# Substitutions in a nanobody designed against an EfeO-type cupredoxin-like protein

The target was an EfeO-type cupredoxin-like domain-containing protein from Solirubrobacterales.

Target sequence: MRKLASLLAVAAVGVFAADASSASRTISLKDDFFSPKSASVARNTTVTFRFAGRKAHNVVVTKGPVKFRSPTKASGTYRRKMTRKGTYTLVCTLHPGMNGKLTVR

Starting nanobody, numbered sequentially along the chain: QVQLVESGGGLVQAGGSLRLSCVVSGSISSTDIMGWYRQAPGKQRELVAAIFAGGKLYYVDSVKGRFTISKDNAKKTVYLQMNSLKPEDTADYFCNLESVADPLYVVWGQGTQVTVSS

All structures and changes in binding described here were computed, not measured.

## 1. I33->N

Predicted binding under I33->N was improved. In CDR1, the isoleucine had only grazed target P71 and T72, whereas asparagine formed a hydrogen bond to the T72 backbone. Binder V100 also began to pack against target P71. A small amide probably suited this exposed backbone better than a hydrocarbon side chain, and the candidate became the baseline.

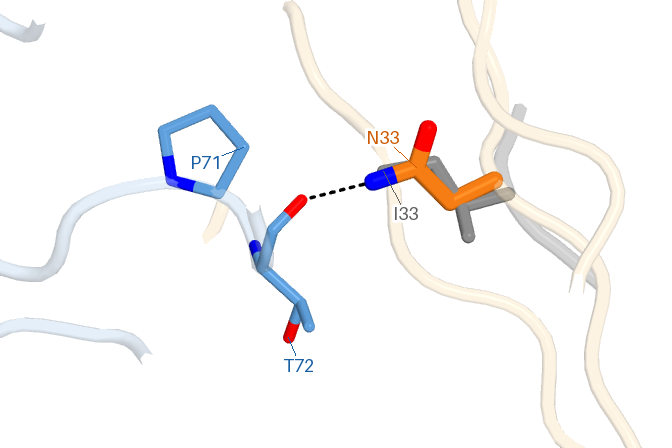
I33->N beside target P71 and T72, with the old side chain in gray, the new one in orange and target residues in blue. Each close-up shows one of several predicted models, with close polar atoms joined by dashes; the text follows the consensus of the predictions, so the two can differ.

## 2. N33->L and F52->H

In summary, N33->L with F52->H was a large predicted setback. No reliable bound pose emerged. Leucine could not supply the side-chain hydrogen bond to target T72, and histidine offered a smaller, more polar ring where F52, in CDR2, had lain against target T72, K73 and A74. Either substitution could have been responsible.

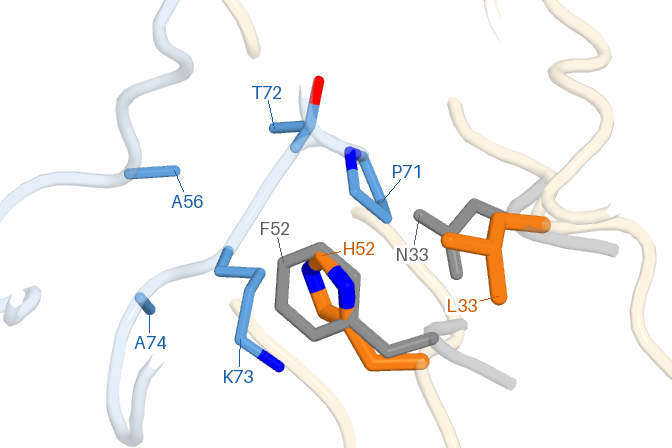
N33->L and F52->H, laid onto the baseline pose, with target A56 and P71 to A74.

## 3. F52->W, Y58->F and L104->K

For F52->W, Y58->F and L104->K together, modelled binding worsened sharply, and the nanobody could not be placed with confidence. Tryptophan enlarged the ring facing target T72 to A74, while phenylalanine removed the hydroxyl from Y58, the CDR2 residue resting on target K55, A56 and A74. In CDR3, lysine introduced a like charge where leucine had packed against target R69. These effects could not be separated.

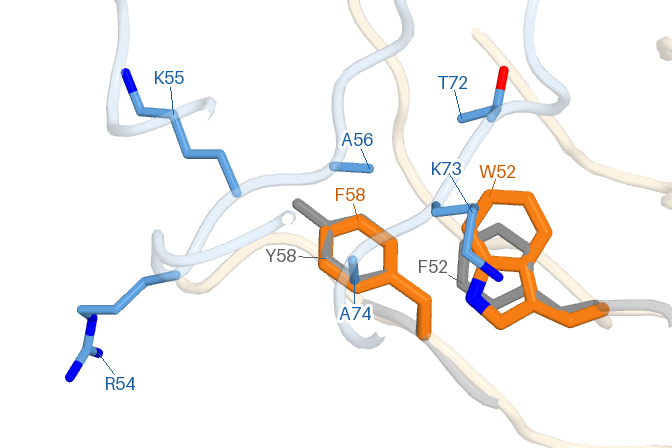
F52->W and Y58->F, laid onto the baseline pose, with target R54 to A56 and T72 to A74.

## 4. G55->D

All told, the G55->D variant was predicted to bind about as well as the baseline. Neither glycine nor aspartate at this CDR2 position made lasting contact with the target, which probably explained why the added charge mattered little. The baseline was retained.

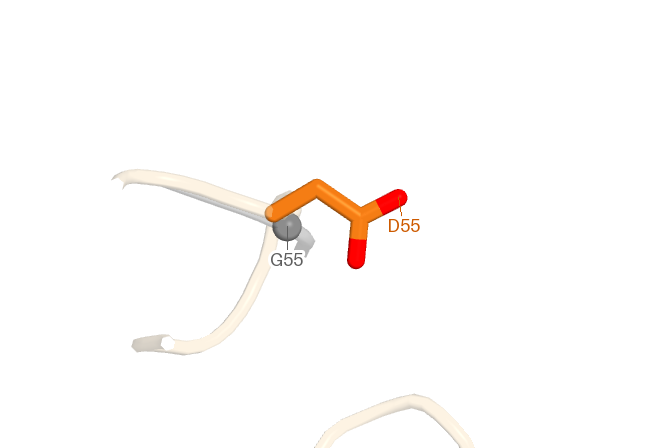
G55->D, with no target residue close enough to be drawn.

## 5. Y58->R

The binder with Y58->R was a much weaker predicted hit than the baseline. The tyrosine had packed against target K55, A56 and A74, but the arginine candidate had no dependable pose. Loss of the broad ring was a plausible cause, perhaps compounded by placing a positive charge near target R54 and K55.

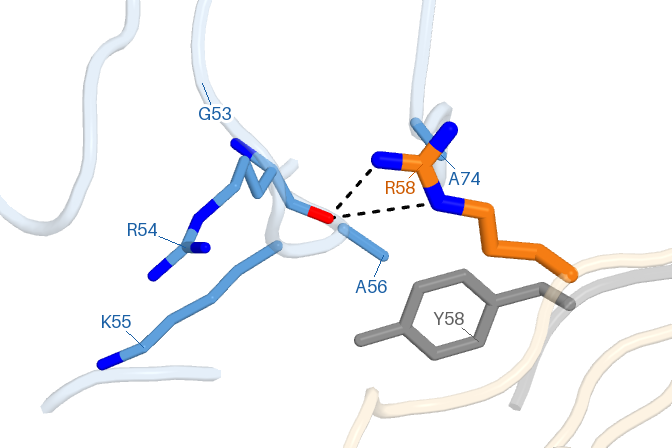
Y58->R with target G53 to A56 and A74.

## 6. F52->S, L104->E and V106->Y

Compared with the baseline, F52->S, L104->E and V106->Y were together predicted to reduce affinity greatly. No convincing complex was obtained. Serine removed the ring covering target T72 to A74. In CDR3, glutamate replaced the leucine lying against target R69, and tyrosine replaced a valine that had only brushed it. Any attraction between the new glutamate and R69 did not rescue the combination.

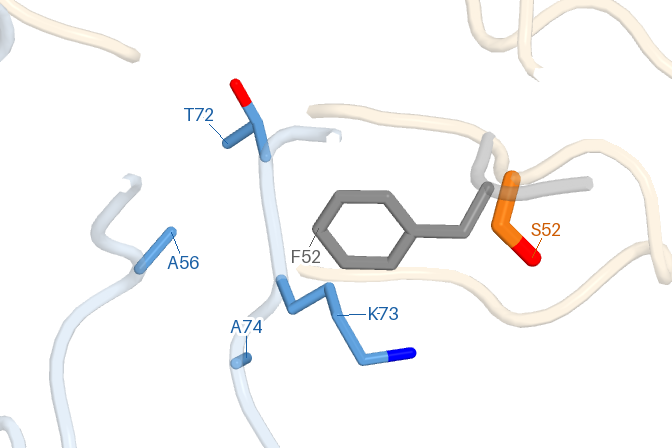
F52->S, laid onto the baseline pose, with target A56 and T72 to A74.

## 7. Y58->M

Predicted binding under Y58->M was severely impaired. Methionine still packed against target K55, A56 and A74, as tyrosine had, so the contacts alone did not explain the loss. A flexible chain may have covered this surface less effectively than a flat, rigid ring bearing a hydroxyl.

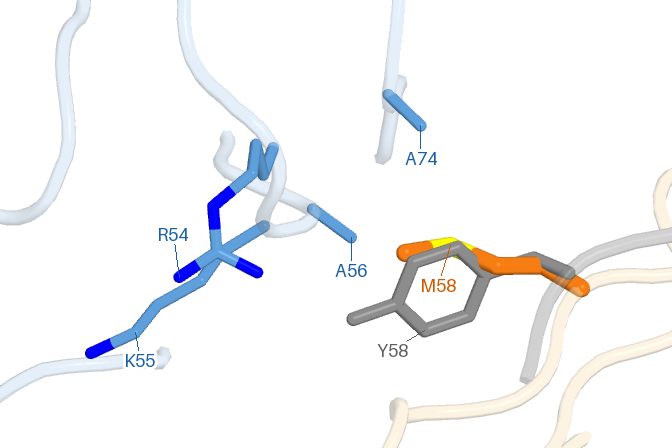
Y58->M with target R54 to A56 and A74.

## 8. F52->I and E98->M

The pairing of F52->I and E98->M amounted to a major predicted setback, with no trustworthy pose. E98, in CDR3, had formed a salt bridge with target R69, packed against P71 and T72, and hydrogen-bonded to both the backbone and side chain of T72. Methionine lacked the carboxylate for these polar interactions, although the simultaneous loss of the F52 ring left the cause uncertain.

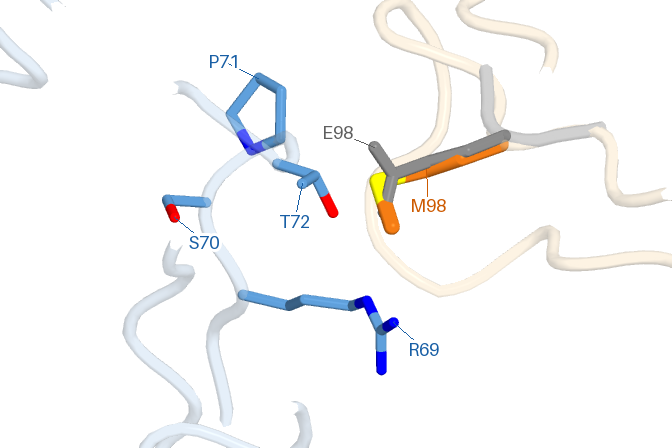
E98->M, laid onto the baseline pose, with target R69 to T72.

## 9. V100->I and P103->E

With V100->I and P103->E, both in CDR3, modelled binding held. Isoleucine packed against target P71 as valine had. The proline had lain along target R69, S70 and P71, with a backbone hydrogen bond to R69, whereas glutamate made no steady contact. The salt bridge from binder E98 to target R69 also disappeared, but binder L104 gained packing against P71, possibly in compensation. Neither substitution was carried forward.

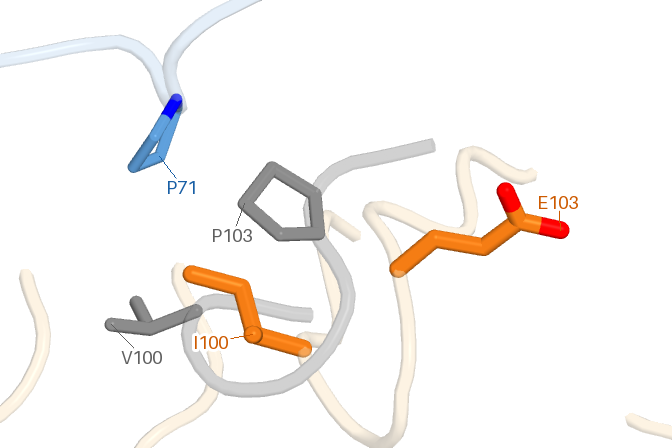
V100->I and P103->E with target P71, the old binder laid onto the new pose.

## 10. N33->Q, Y58->L and P103->G

Overall, the variant with N33->Q, Y58->L and P103->G was expected to bind far more weakly. Its placement on the target was uncertain. Glutamine lengthened the amide that had reached the backbone of target T72, leucine removed the ring from target K55, A56 and A74, and glycine probably loosened CDR3 beside target R69 to P71. The earlier losses at binder position 58 made leucine a suspect, though it was not tested alone.

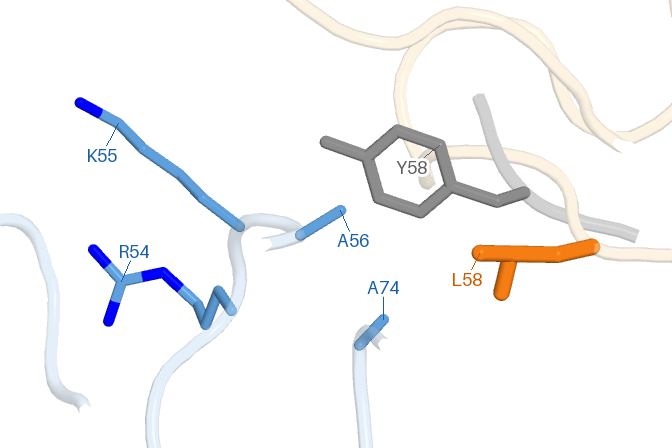
Y58->L with target R54 to A56 and A74.

## 11. K56->R, Y58->I and V106->I

The binder carrying K56->R, Y58->I and V106->I ranked far below the baseline in predicted binding and lacked a credible pose. Binder K56, in CDR2, and V106 had made only glancing contact with target S75 and R69, respectively, and their replacements were conservative. Exchanging the well-packed tyrosine for a branched aliphatic residue was therefore the likeliest cause.

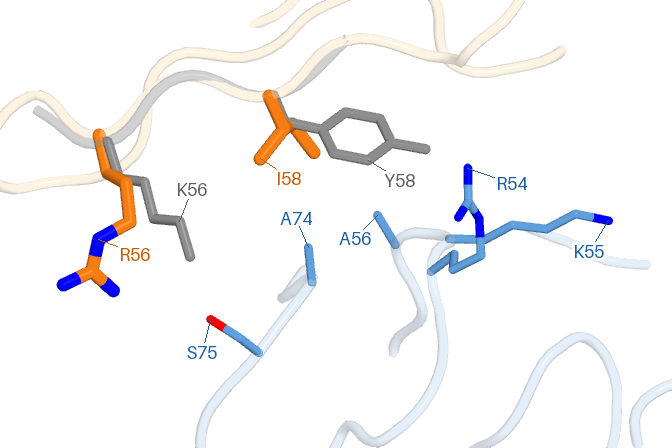
K56->R and Y58->I, laid onto the baseline pose, with target R54 to A56, A74 and S75.

## 12. E98->I

Relative to the baseline, E98->I was predicted to reduce affinity substantially. This substitution alone left no reliable pose. Isoleucine could reproduce neither the hydrogen bonds to target T72 nor the salt bridge to target R69. Because candidate 9 had lost that salt bridge with little overall effect, the hydrogen bonds appeared the more important.

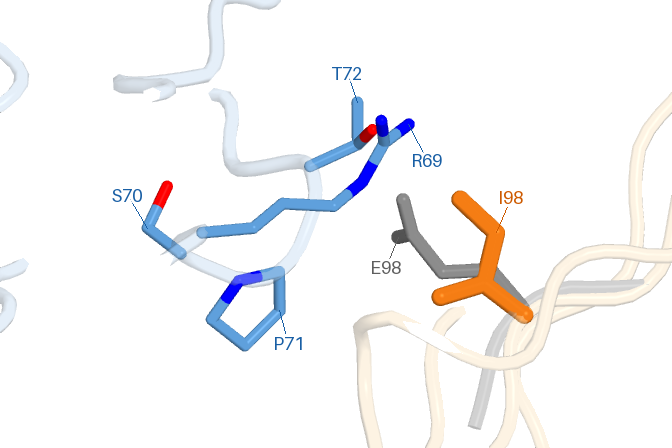
E98->I, laid onto the baseline pose, with target R69 to T72.

## 13. K56->T, P103->N and L104->F

Predicted binding under K56->T, P103->N and L104->F was preserved. Threonine gave up the slight contact with target S75, asparagine lost the proline's contacts with target R69 to P71, and binder E98 again lost its salt bridge. Phenylalanine, however, packed against both target R69 and P71, where leucine had reached only R69. This wider coverage may have offset the losses, and the baseline stayed unchanged.

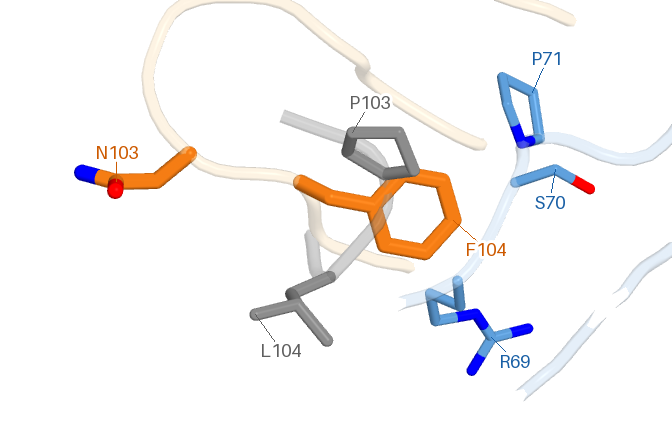
P103->N and L104->F with target R69 to P71, the old binder laid onto the new pose.

## 14. N33->K

The predicted result of N33->K was a severe setback. Asparagine had hydrogen-bonded to the backbone of target T72, whereas the lysine candidate could not be positioned reliably. Lysine can also donate hydrogen bonds, but its length and positive charge were probably ill suited to this close approach to a basic surface.

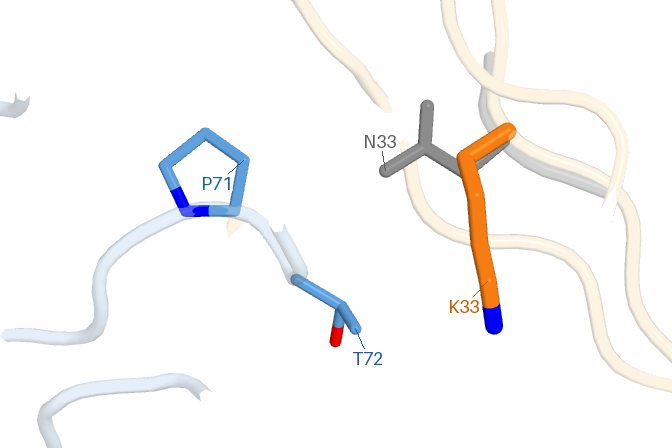
N33->K with target P71 and T72.

## 15. V100->L and V106->I

When V100->L and V106->I were combined, modelled binding improved. Leucine maintained the packing against target P71, and isoleucine packed against target R69, which valine had scarcely reached. Binder L104 also gained contact with P71, while binder E98 lost its salt bridge to R69 and binder P103 lost its hydrogen bond and packing there. Fuller nonpolar coverage seemed to outweigh these losses, although neither substitution could be credited alone. Both entered the baseline.

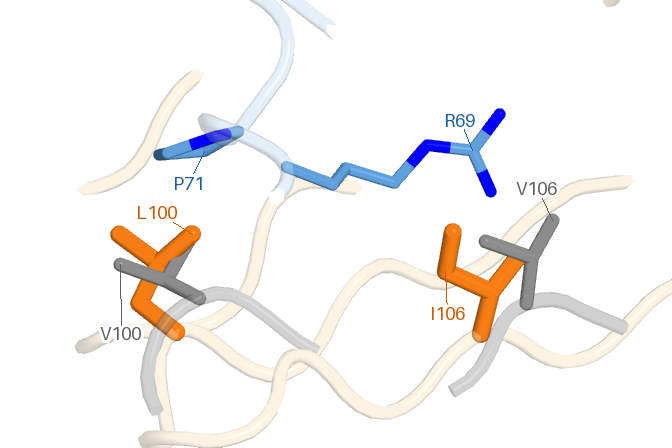
V100->L and V106->I with target R69 and P71.

## 16. F52->Y, K56->D and E98->F

Taken together, F52->Y, K56->D and E98->F gave a variant predicted to bind much more weakly, with no well-defined pose. Tyrosine added a hydroxyl to the ring on target T72 to A74, and aspartate replaced a lysine that now hydrogen-bonded to target S75. Phenylalanine could not make the glutamate's hydrogen bonds to target T72. Given candidate 12, that loss might have sufficed.

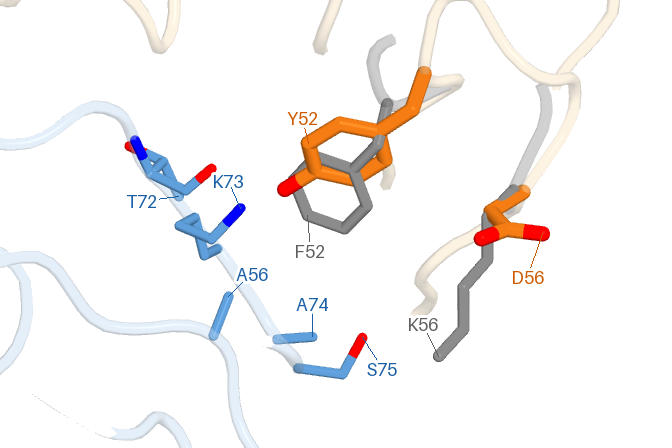
F52->Y and K56->D, laid onto the baseline pose, with target A56 and T72 to S75.

## 17. A53->P, G55->D and Y105->R

The binder with A53->P, G55->D and Y105->R was a stronger predicted hit than the baseline. None of these positions contacted the target steadily, before or after substitution. Elsewhere, binder D102 gained a salt bridge with target R80, and binder K56 lost its hydrogen bond to target S75. The benefit was presumably indirect, perhaps through the shape of CDR2 or CDR3. G55->D alone had been neutral on an earlier baseline, but its role here was unresolved. All three were carried forward.

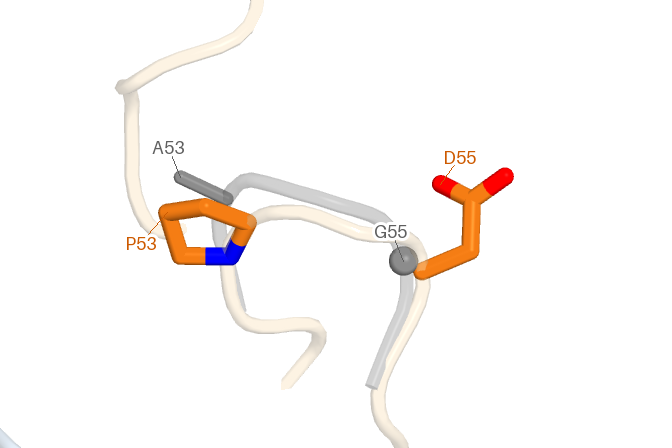
A53->P and G55->D, with no target residue close enough to be drawn.

## 18. Y58->S

Against this baseline, Y58->S was predicted to lower affinity markedly. Tyrosine had packed against target K55, A56 and A74 and hydrogen-bonded to the A56 backbone, whereas serine only skimmed A56 and A74. A hydroxyl apparently achieved little without the ring's reach and surface.

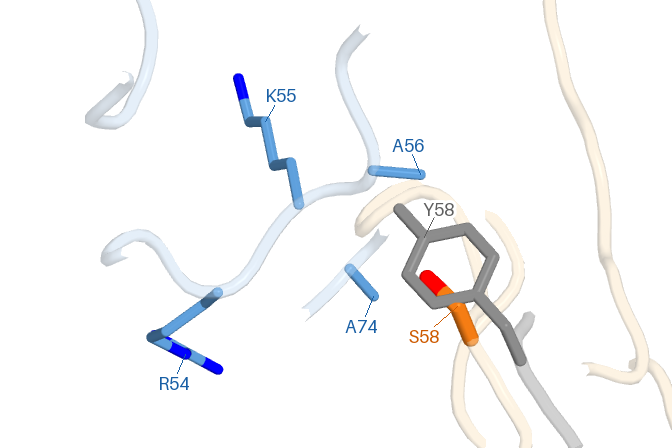
Y58->S with target R54 to A56 and A74.

## The resulting design and the target's preferences

Candidate 17 was the best design, combining I33->N, A53->P, G55->D, V100->L, Y105->R and V106->I. Its interface was modelled with confidence, and its predicted binding was far better than that of the starting nanobody.

Final sequence: QVQLVESGGGLVQAGGSLRLSCVVSGSISSTDNMGWYRQAPGKQRELVAAIFPGDKLYYVDSVKGRFTISKDNAKKTVYLQMNSLKPEDTADYFCNLESLADPLRIVWGQGTQVTVSS

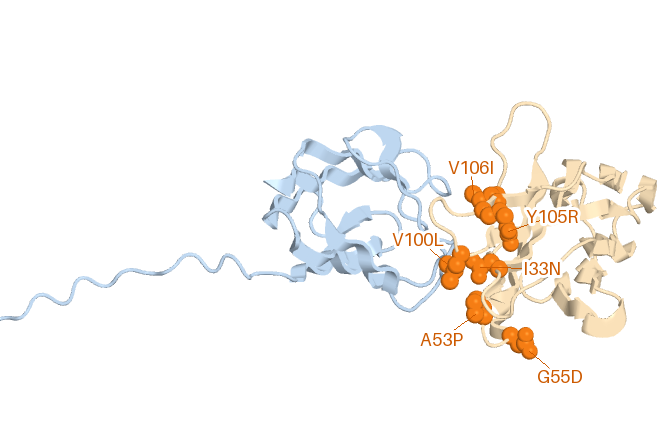
The whole final complex, with the target in pale blue, the binder in pale orange and side chains that differ from the start as orange spheres.

The predictions favored hydrogen bonding to target T72 from a short amide at binder position 33 and a glutamate at 98. They also favored tyrosine at binder position 58, covering target K55, A56 and A74 and reaching the A56 backbone. Every candidate that replaced binder F52, which lay on target T72 to A74, fared much worse, although it was never changed alone.

Around target R69 and P71, the models favored sizeable nonpolar side chains at binder positions 100, 104 and 106, while position 103 tolerated replacement. At the periphery, binder D61 and D102 paired with target R54 and R80, and framework L47 packed against target L94. These contacts were not tested directly, nor was a possible repulsion between binder K64 and target R54.

The predictions argued chiefly against removing the ring at binder position 58, making position 98 hydrophobic, or placing long, positively charged side chains at 33 or 58.